The target was a CooT family nickel-binding protein from Chloroflexota, possibly a single domain of it, and the binder was a nanobody.

Target sequence: MCQAKILLQRDGGREVWMEDVTHLRVEGDVIWLTRLFESPTTVQARILEADFLEHTVLLIPINNEDEVHG

Starting nanobody, numbered sequentially along the chain: QVQLVESGGGLVQAGGSLRLSCAASGYTSSIYSIGWFRQAPGKEREGVAAMFIDSGSPLYADSVKGRFTISRDKGKNTVYLQMDSLKPEDTATYYCAAWLRDSRRKAYIQWGQGTQVTVSS

Structure prediction before any mutation:
């Protein structure tokens, strides 16, 4: 099963936020992330990088100081 | 609201085939993904196959790959599970399930009532 790690860009560093992600869908500034047969998770972010060889996707949260989901 | 109605379950001998149907009605534009879960007595409910509505991309549990096929009726809200090469361990109640979007960028799961599949050896 091809599965991805989702990294978040924070304060000049990267952190692993989700593992085993099988589906990613972008809807405007909201990204939907789904593990196999699980409830999808959403985050307001942009894709900064996708590395298909390492199976990683790097997201940068859209700066909304009033709402941080995660 | 979305209603999910399963049909097509029954008793079949090992090696046989069945086709399950799930008719979705109501506010079906909220469906993010739809698919099938199953639960055998004394076991936890497990995912079997699912489809993302916008892309049509299918997913399968490893235990059913190559034997089960999820599909849909284009332009309509009916999803099918073709089950071939059935084994006694496939015996379970099969539930249609959908992840539904709501207005807060969350999703929740809606279940059908289930249809029994019994595979005899």
């Amino acid at each position: 099963m091809c599965q991805a790690k989702i990294l978040l860009q924070r304060d000049g560093g990267r952190e692993v936020w989700m593992e085993d992600v099988t589906h990613l869908r972008v809807e405007g500034d909201v990204i939907w992330l789904t593990r196999l047969f699980e409830s999808p998770t959403t985050v307001q972010a942009r894709i900064l990088e996708a590395d298909f060889l390492e199976h990683t996707v790097l997201l940068i949260p859209i700066n909304n100081e009033d709402e941080v989901h995660g | 609201q979305v209603q999910l109605v399963e049909s097509g379950g029954g008793l079949v001998q090992a090696g046989g085939s069945l086709r399950l149907s799930c008719a979705a009605s109501g506010y079906t534009s909220s469906i993010y993904s739809i698919g099938w879960f199953r639960q055998a007595p004394g076991k936890e409910r497990e995912g079997v196959a699912a489809m993302f509505i916008d892309s049509g991309s299918p997913l399968y549990a490893d235990s059913v790959k190559g034997r089960f096929t999820i599909s849909r009726d284009k332009g309509k809200n009916t999803v099918y599970l073709q089950m071939d090469s059935l084994k006694p361990e496939d015996t379970a109640t099969y539930y249609c399930a959908a992840w539904l979007r709501d207005s807060r960028r969350k999703a929740y799961i809606q279940w059908g009532q289930g249809t029994q599949v019994t595979v005899s050896s």

The site spanned target strands bearing H23, R25, E27, W32 and T34, and a loop running from L36 to P40. All structures and binding effects were computed, and none was tested experimentally. Each candidate was made from the parent sequence, the best design up to that point.

The first candidate combined F52A and R101G. The binder's F52, in CDR2, had packed against target H23 and T34, while R101, in CDR3, had paired with target E27 and rested on W32, near the like-charged R25. Predicted binding verdict: much worsened. No reliable pose emerged, plausibly because two large contact side chains vanished together.

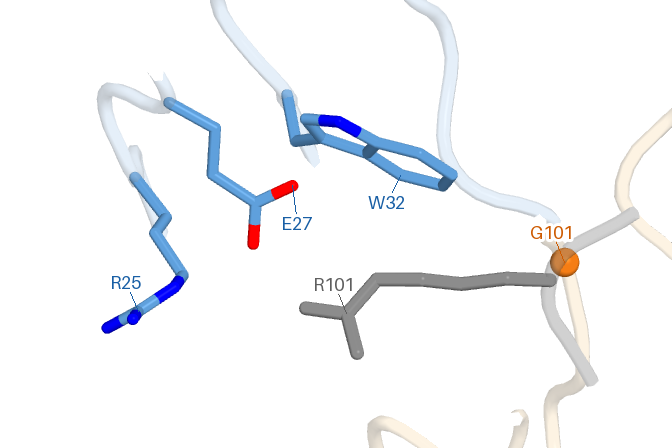
R101G overlaid on the parent pose near target R25, E27 and W32, with the old side chain gray, the new one orange and target residues blue. Here and below, any dashes link polar atoms that lie close in one sampled model; only those that persist from model to model count as bonds in the text.

Next came F52S with A107H, replacing the ring on target H23 and T34 and a small CDR3 residue against target P40. This variant was predicted to engage the target far less strongly than the parent sequence. Its placement was uncertain; lost packing or crowding by histidine could have been responsible.

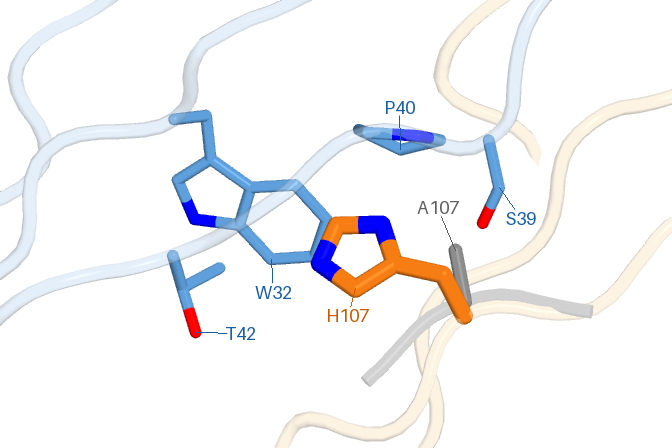
A107H overlaid on the parent pose near target W32, S39, P40 and T42.

R105K changed a CDR3 arginine that lay against target V30 and Q44 and hydrogen-bonded through the backbone to T42. Computationally, it bound unfavorably compared with the parent sequence. Lysine kept the charge and backbone bond but lost both packing contacts, suggesting that positive charge alone was insufficient.

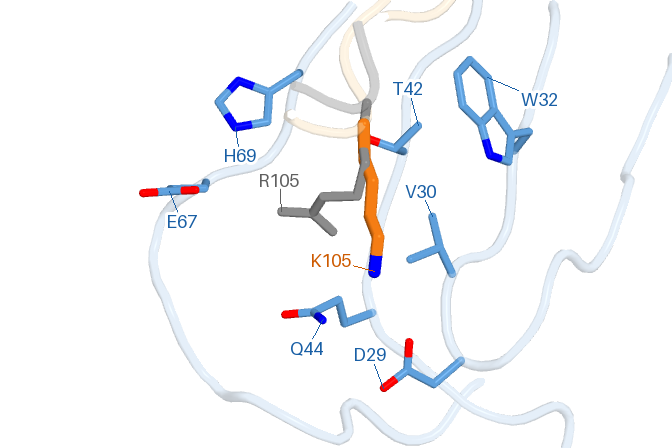
R105K near target V30, T42 and Q44.

I109R altered a CDR3 residue with no consistent target contact. Predicted affinity fell sharply. The model found no dependable pose, and the contacts offered no explanation.

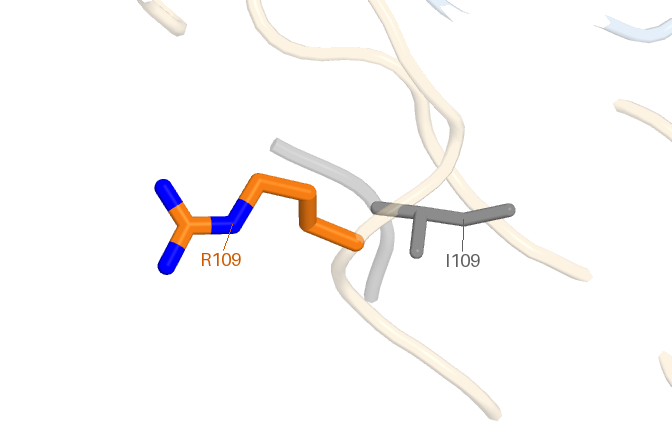
I109R overlaid on the parent pose, with no target residue close enough to draw.

Y32S replaced the CDR1 tyrosine that packed on target W32 and P40. The result was modeled as a far looser binder than the parent sequence. No pose could be trusted, probably because serine was too small to cover the tryptophan and proline rings.

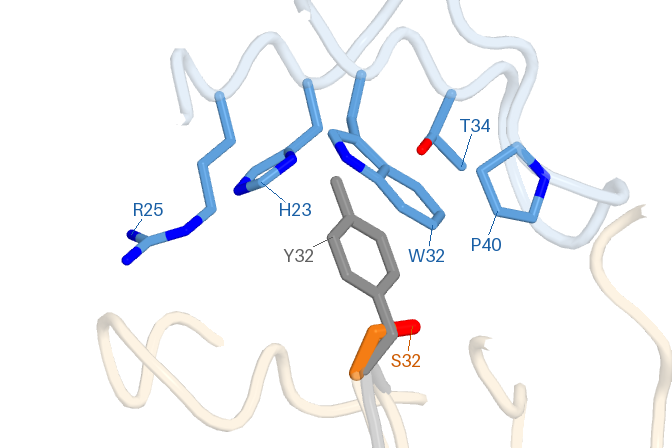
Y32S overlaid on the parent pose near target W32, T34 and P40.

F52W and D54E lengthened two CDR2 side chains, the first against target H23 and T34, the second salt-bridged to target R25 and close to E27. Predicted binding verdict: much worsened. The complex was unresolved. Both changes conserved the chemistry, so added bulk at either position was a possible cause.

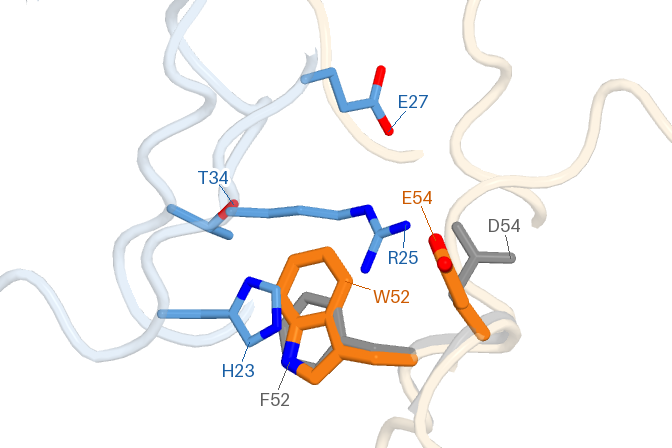
F52W and D54E overlaid on the parent pose near target H23, R25, E27 and T34.

F52Y with R101V changed the ring on target H23 and T34 and the arginine at target E27 and W32. The variant was expected to engage the target less strongly than the parent sequence. Y52 kept its packing and added a hydrogen bond to target T22, while V101 still touched target W32. The E27 salt bridge disappeared, however, as did the backbone bond from binder R105 to target T42. These losses may have outweighed the new hydrogen bonds.

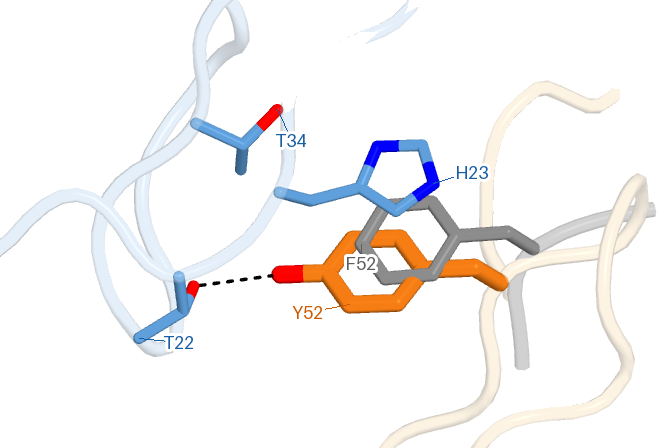
F52Y near target T22, H23 and T34.

R105P put proline in place of the arginine contacting target V30, Q44 and T42. Computationally, it bound very unfavorably compared with the parent sequence. No convincing pose formed. Proline lacks an amide hydrogen and restricts the backbone, which could have disrupted the bond to target T42.

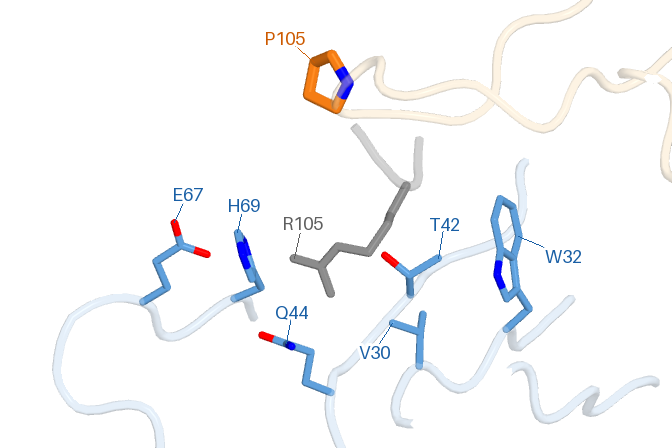
R105P overlaid on the parent pose near target V30, T42 and Q44.

Y32L exchanged the aromatic residue on target W32 and P40 for an aliphatic one. Predicted affinity dropped steeply. As with serine, the pose was unreliable, suggesting that hydrophobicity could not substitute for tyrosine's flat ring or its hydroxyl.

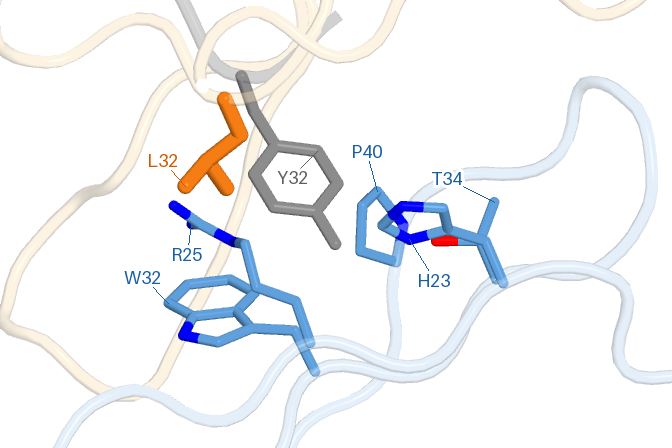
Y32L near target W32, T34 and P40.

Another candidate paired F52Y, at target H23 and T34, with W99V, replacing a CDR3 tryptophan that spanned target E38, S39 and P40. It was computed to be a much looser binder than the parent sequence and had no credible pose. Y52 had been compatible with a pose earlier, so losing the broad indole was the likelier cause, though it was not tested alone.

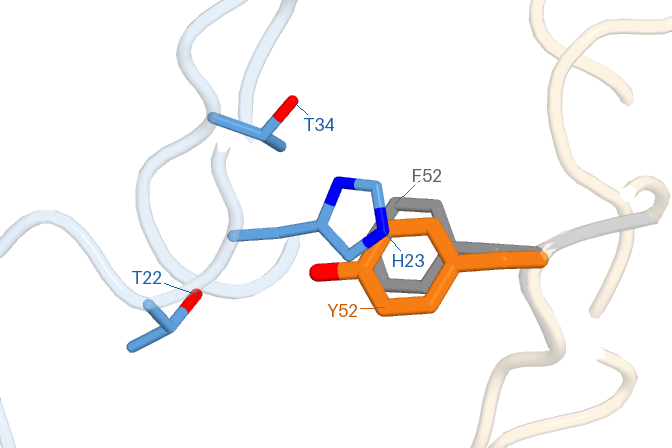
F52Y overlaid on the parent pose near target T22, H23 and T34.

A50I enlarged a CDR2 residue that met target F37 alongside the binder's framework residues F37 and A61. Predicted binding verdict: improved. Isoleucine touched the same phenylalanine, probably filling the hydrophobic space around it more completely. A50I was carried into the parent sequence.

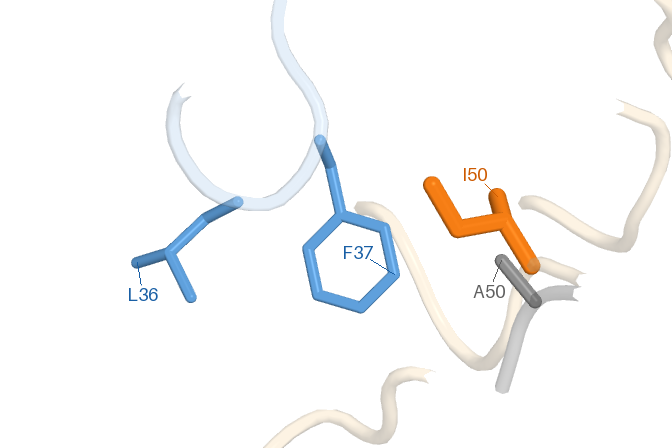
A50I near target L36 and F37.

F52T with R101Y again replaced the binder's contacts with target H23 and T34 and with target E27 and W32. This variant was predicted to engage the target less strongly than the parent sequence. Y101 packed on target R25, E27 and W32 and hydrogen-bonded to E27, but T52 made no lasting contact. Tyrosine's contacts apparently did not make up for the missing phenyl ring and salt bridge together.

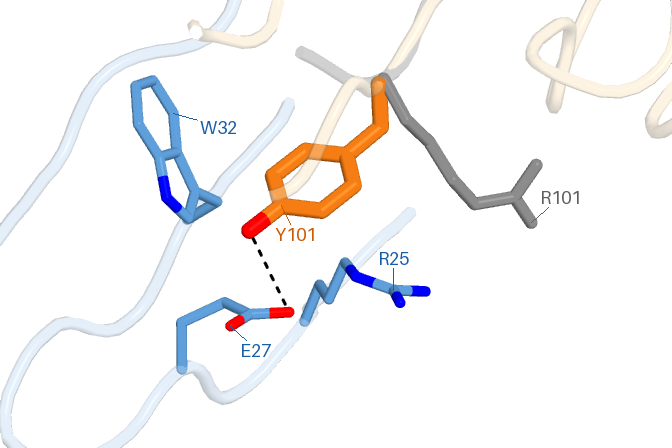
R101Y near target R25, E27 and W32, with the old binder overlaid on the new pose.

D54G and L59E changed two CDR2 residues: the aspartate paired with target R25 near E27, and a leucine against target L36. Computationally, the candidate bound favorably compared with the parent sequence. G54 only grazed R25, giving up the salt bridge but also removing an acid from beside E27. E59 kept the L36 packing and hydrogen-bonded to target T22. Either relief of repulsion or the new bond might have helped, and both changes were retained.

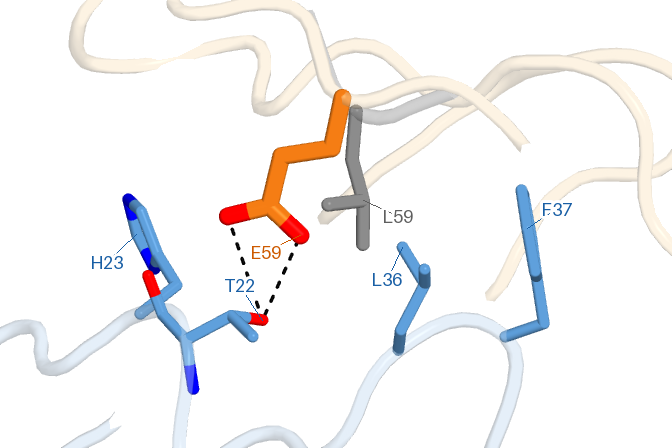
L59E near target T22, H23, L36 and F37.

Y32F and F52V altered the tyrosine then resting on target R25, W32 and P40, and the ring on target H23 and T34. Predicted affinity fell. F32 kept W32 and P40 and exchanged R25 for T34, while V52 reached only H23. Binder I53 gained a backbone bond to target R25, but E59 lost its bond to target T22. Reduced packing at position 52 or the missing hydroxyl could have accounted for the decline.

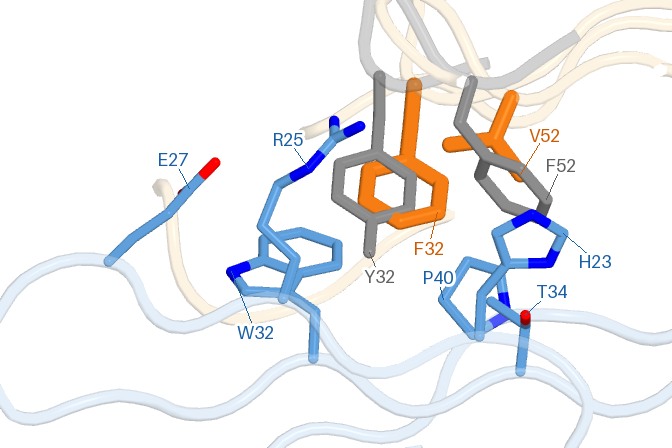
Y32F and F52V near target H23, R25, W32, T34 and P40.

R101D reversed the charge of the residue that paired with target E27 and lay near R25 and W32. It was modeled as a far looser binder than the parent sequence. Aspartate still touched W32 but now faced E27 with a like charge. This single change suggested that attraction to E27 mattered more than the arginine's repulsion from R25.

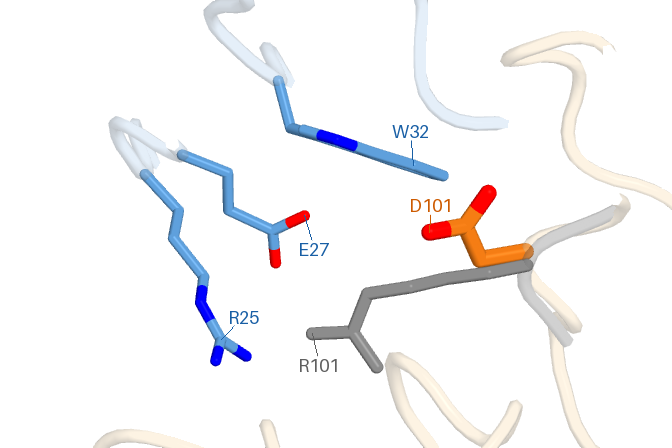
R101D near target R25, E27 and W32.

R105S shortened an arginine that, in this parent, formed a salt bridge with target D29 as well as contacting V30, Q44 and T42. Predicted binding verdict: about steady. Serine kept the V30 packing and the backbone bond to T42, so the salt bridge seemed dispensable. Lysine had lost V30, which might explain its poorer showing, although in an earlier parent. The parent sequence kept R105.

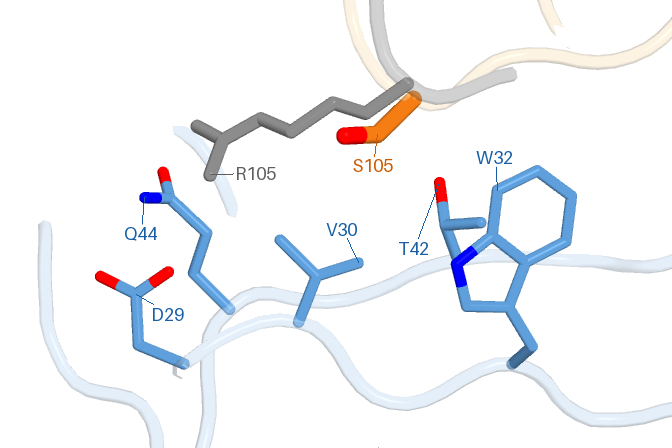
R105S near target D29, V30, T42 and Q44.

S55G came with I109R. The CDR2 serine had only brushed target H23 and R25, and the isoleucine had no regular contact. The variant was predicted to engage the target more strongly than the parent sequence. G55 formed a backbone hydrogen bond to target H23, and G54 formed another to target R25, while R109 made no persistent contact. Adjacent glycines may have let the loop settle against the target strand. I109R alone had fared badly in the starting design, which pointed toward S55G without isolating it. Both changes were carried forward.

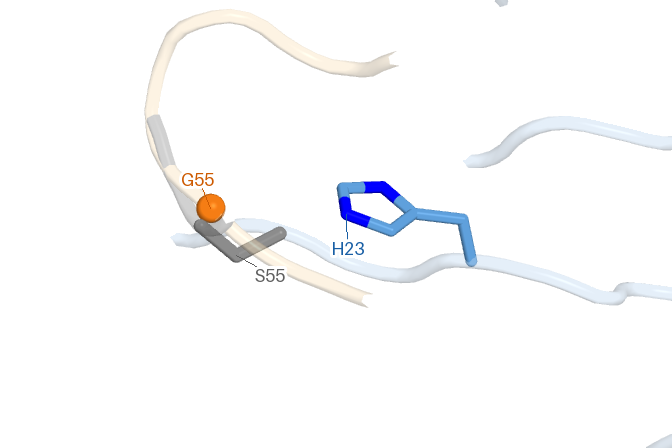
S55G near target H23.

Y32G and G56F removed the ring on target R25, W32 and P40 and added one where CDR2 skimmed target H23. Computationally, the candidate bound very unfavorably compared with the parent sequence. Its pose was undetermined, consistent with the earlier losses of the ring at position 32, though F56 might also have crowded the loop.

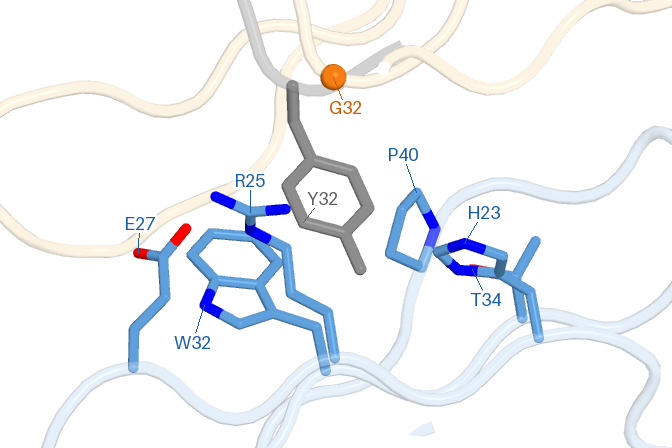
Y32G overlaid on the parent pose near target R25, W32 and P40.

F52N and R105Y replaced the phenylalanine on target H23 and T34 and the arginine at target D29, V30 and T42. Predicted affinity fell sharply. Y105 kept the T42 bond, packed on target V30, Q44 and H69 and hydrogen-bonded to Q44, while binder R104 took over the D29 salt bridge. N52 touched only target H23, however, and both glycine backbone bonds were lost, as was binder A107's packing on target P40. Losing F52 may have unseated CDR2, though the two changes were not separated.

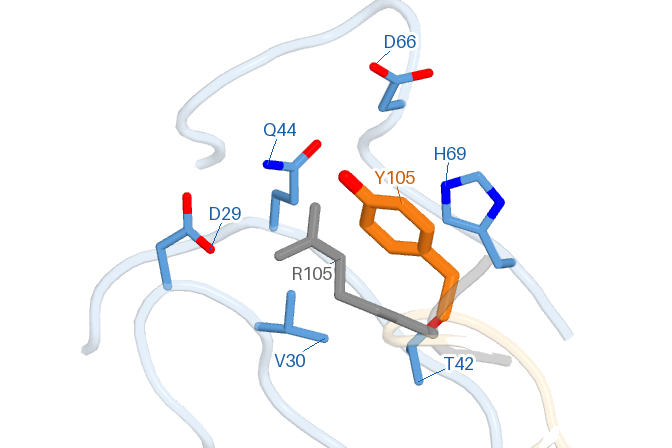
R105Y near target D29, V30, Q44 and H69.

The best design carried A50I, D54G, S55G, L59E and I109R. It was predicted to bind far better than the starting nanobody, with a confidently modeled interface.

Final sequence: QVQLVESGGGLVQAGGSLRLSCAASGYTSSIYSIGWFRQAPGKEREGVAIMFIGGGSPEYADSVKGRFTISRDKGKNTVYLQMDSLKPEDTATYYCAAWLRDSRRKAYRQWGQGTQVTVSS

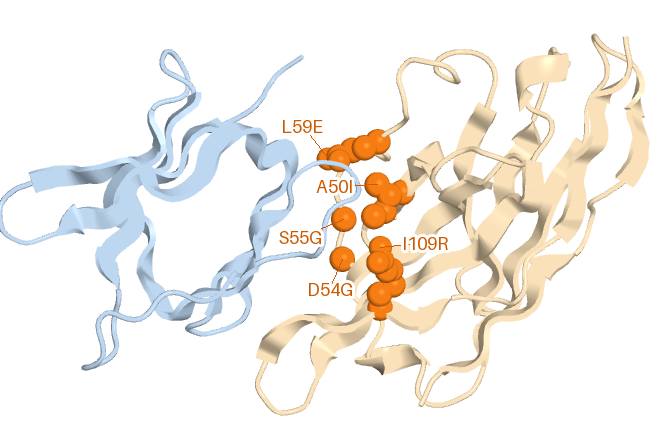
The final complex, with the target pale blue, the binder pale orange and side chains that differ from the start as orange spheres.

Overall, the predictions favored an aromatic core in the binder: Y32 on target W32 and P40, F52 on target H23 and T34, and W99 across target E38 to P40, although changes at 52 and 99 were only tested alongside others. Target F37 suited a larger hydrophobic neighbor, isoleucine at binder position 50, and target E27 suited a positive partner at 101. The favored CDR2 had glycines at 54 and 55, bonding through the backbone to target R25 and H23, and a glutamate at 59 reaching target T22. Position 105 accepted arginine or serine, both keeping the contacts with target V30 and T42. The predictions argued against removing the aromatic rings, placing an acid at 101, or using proline or lysine at 105.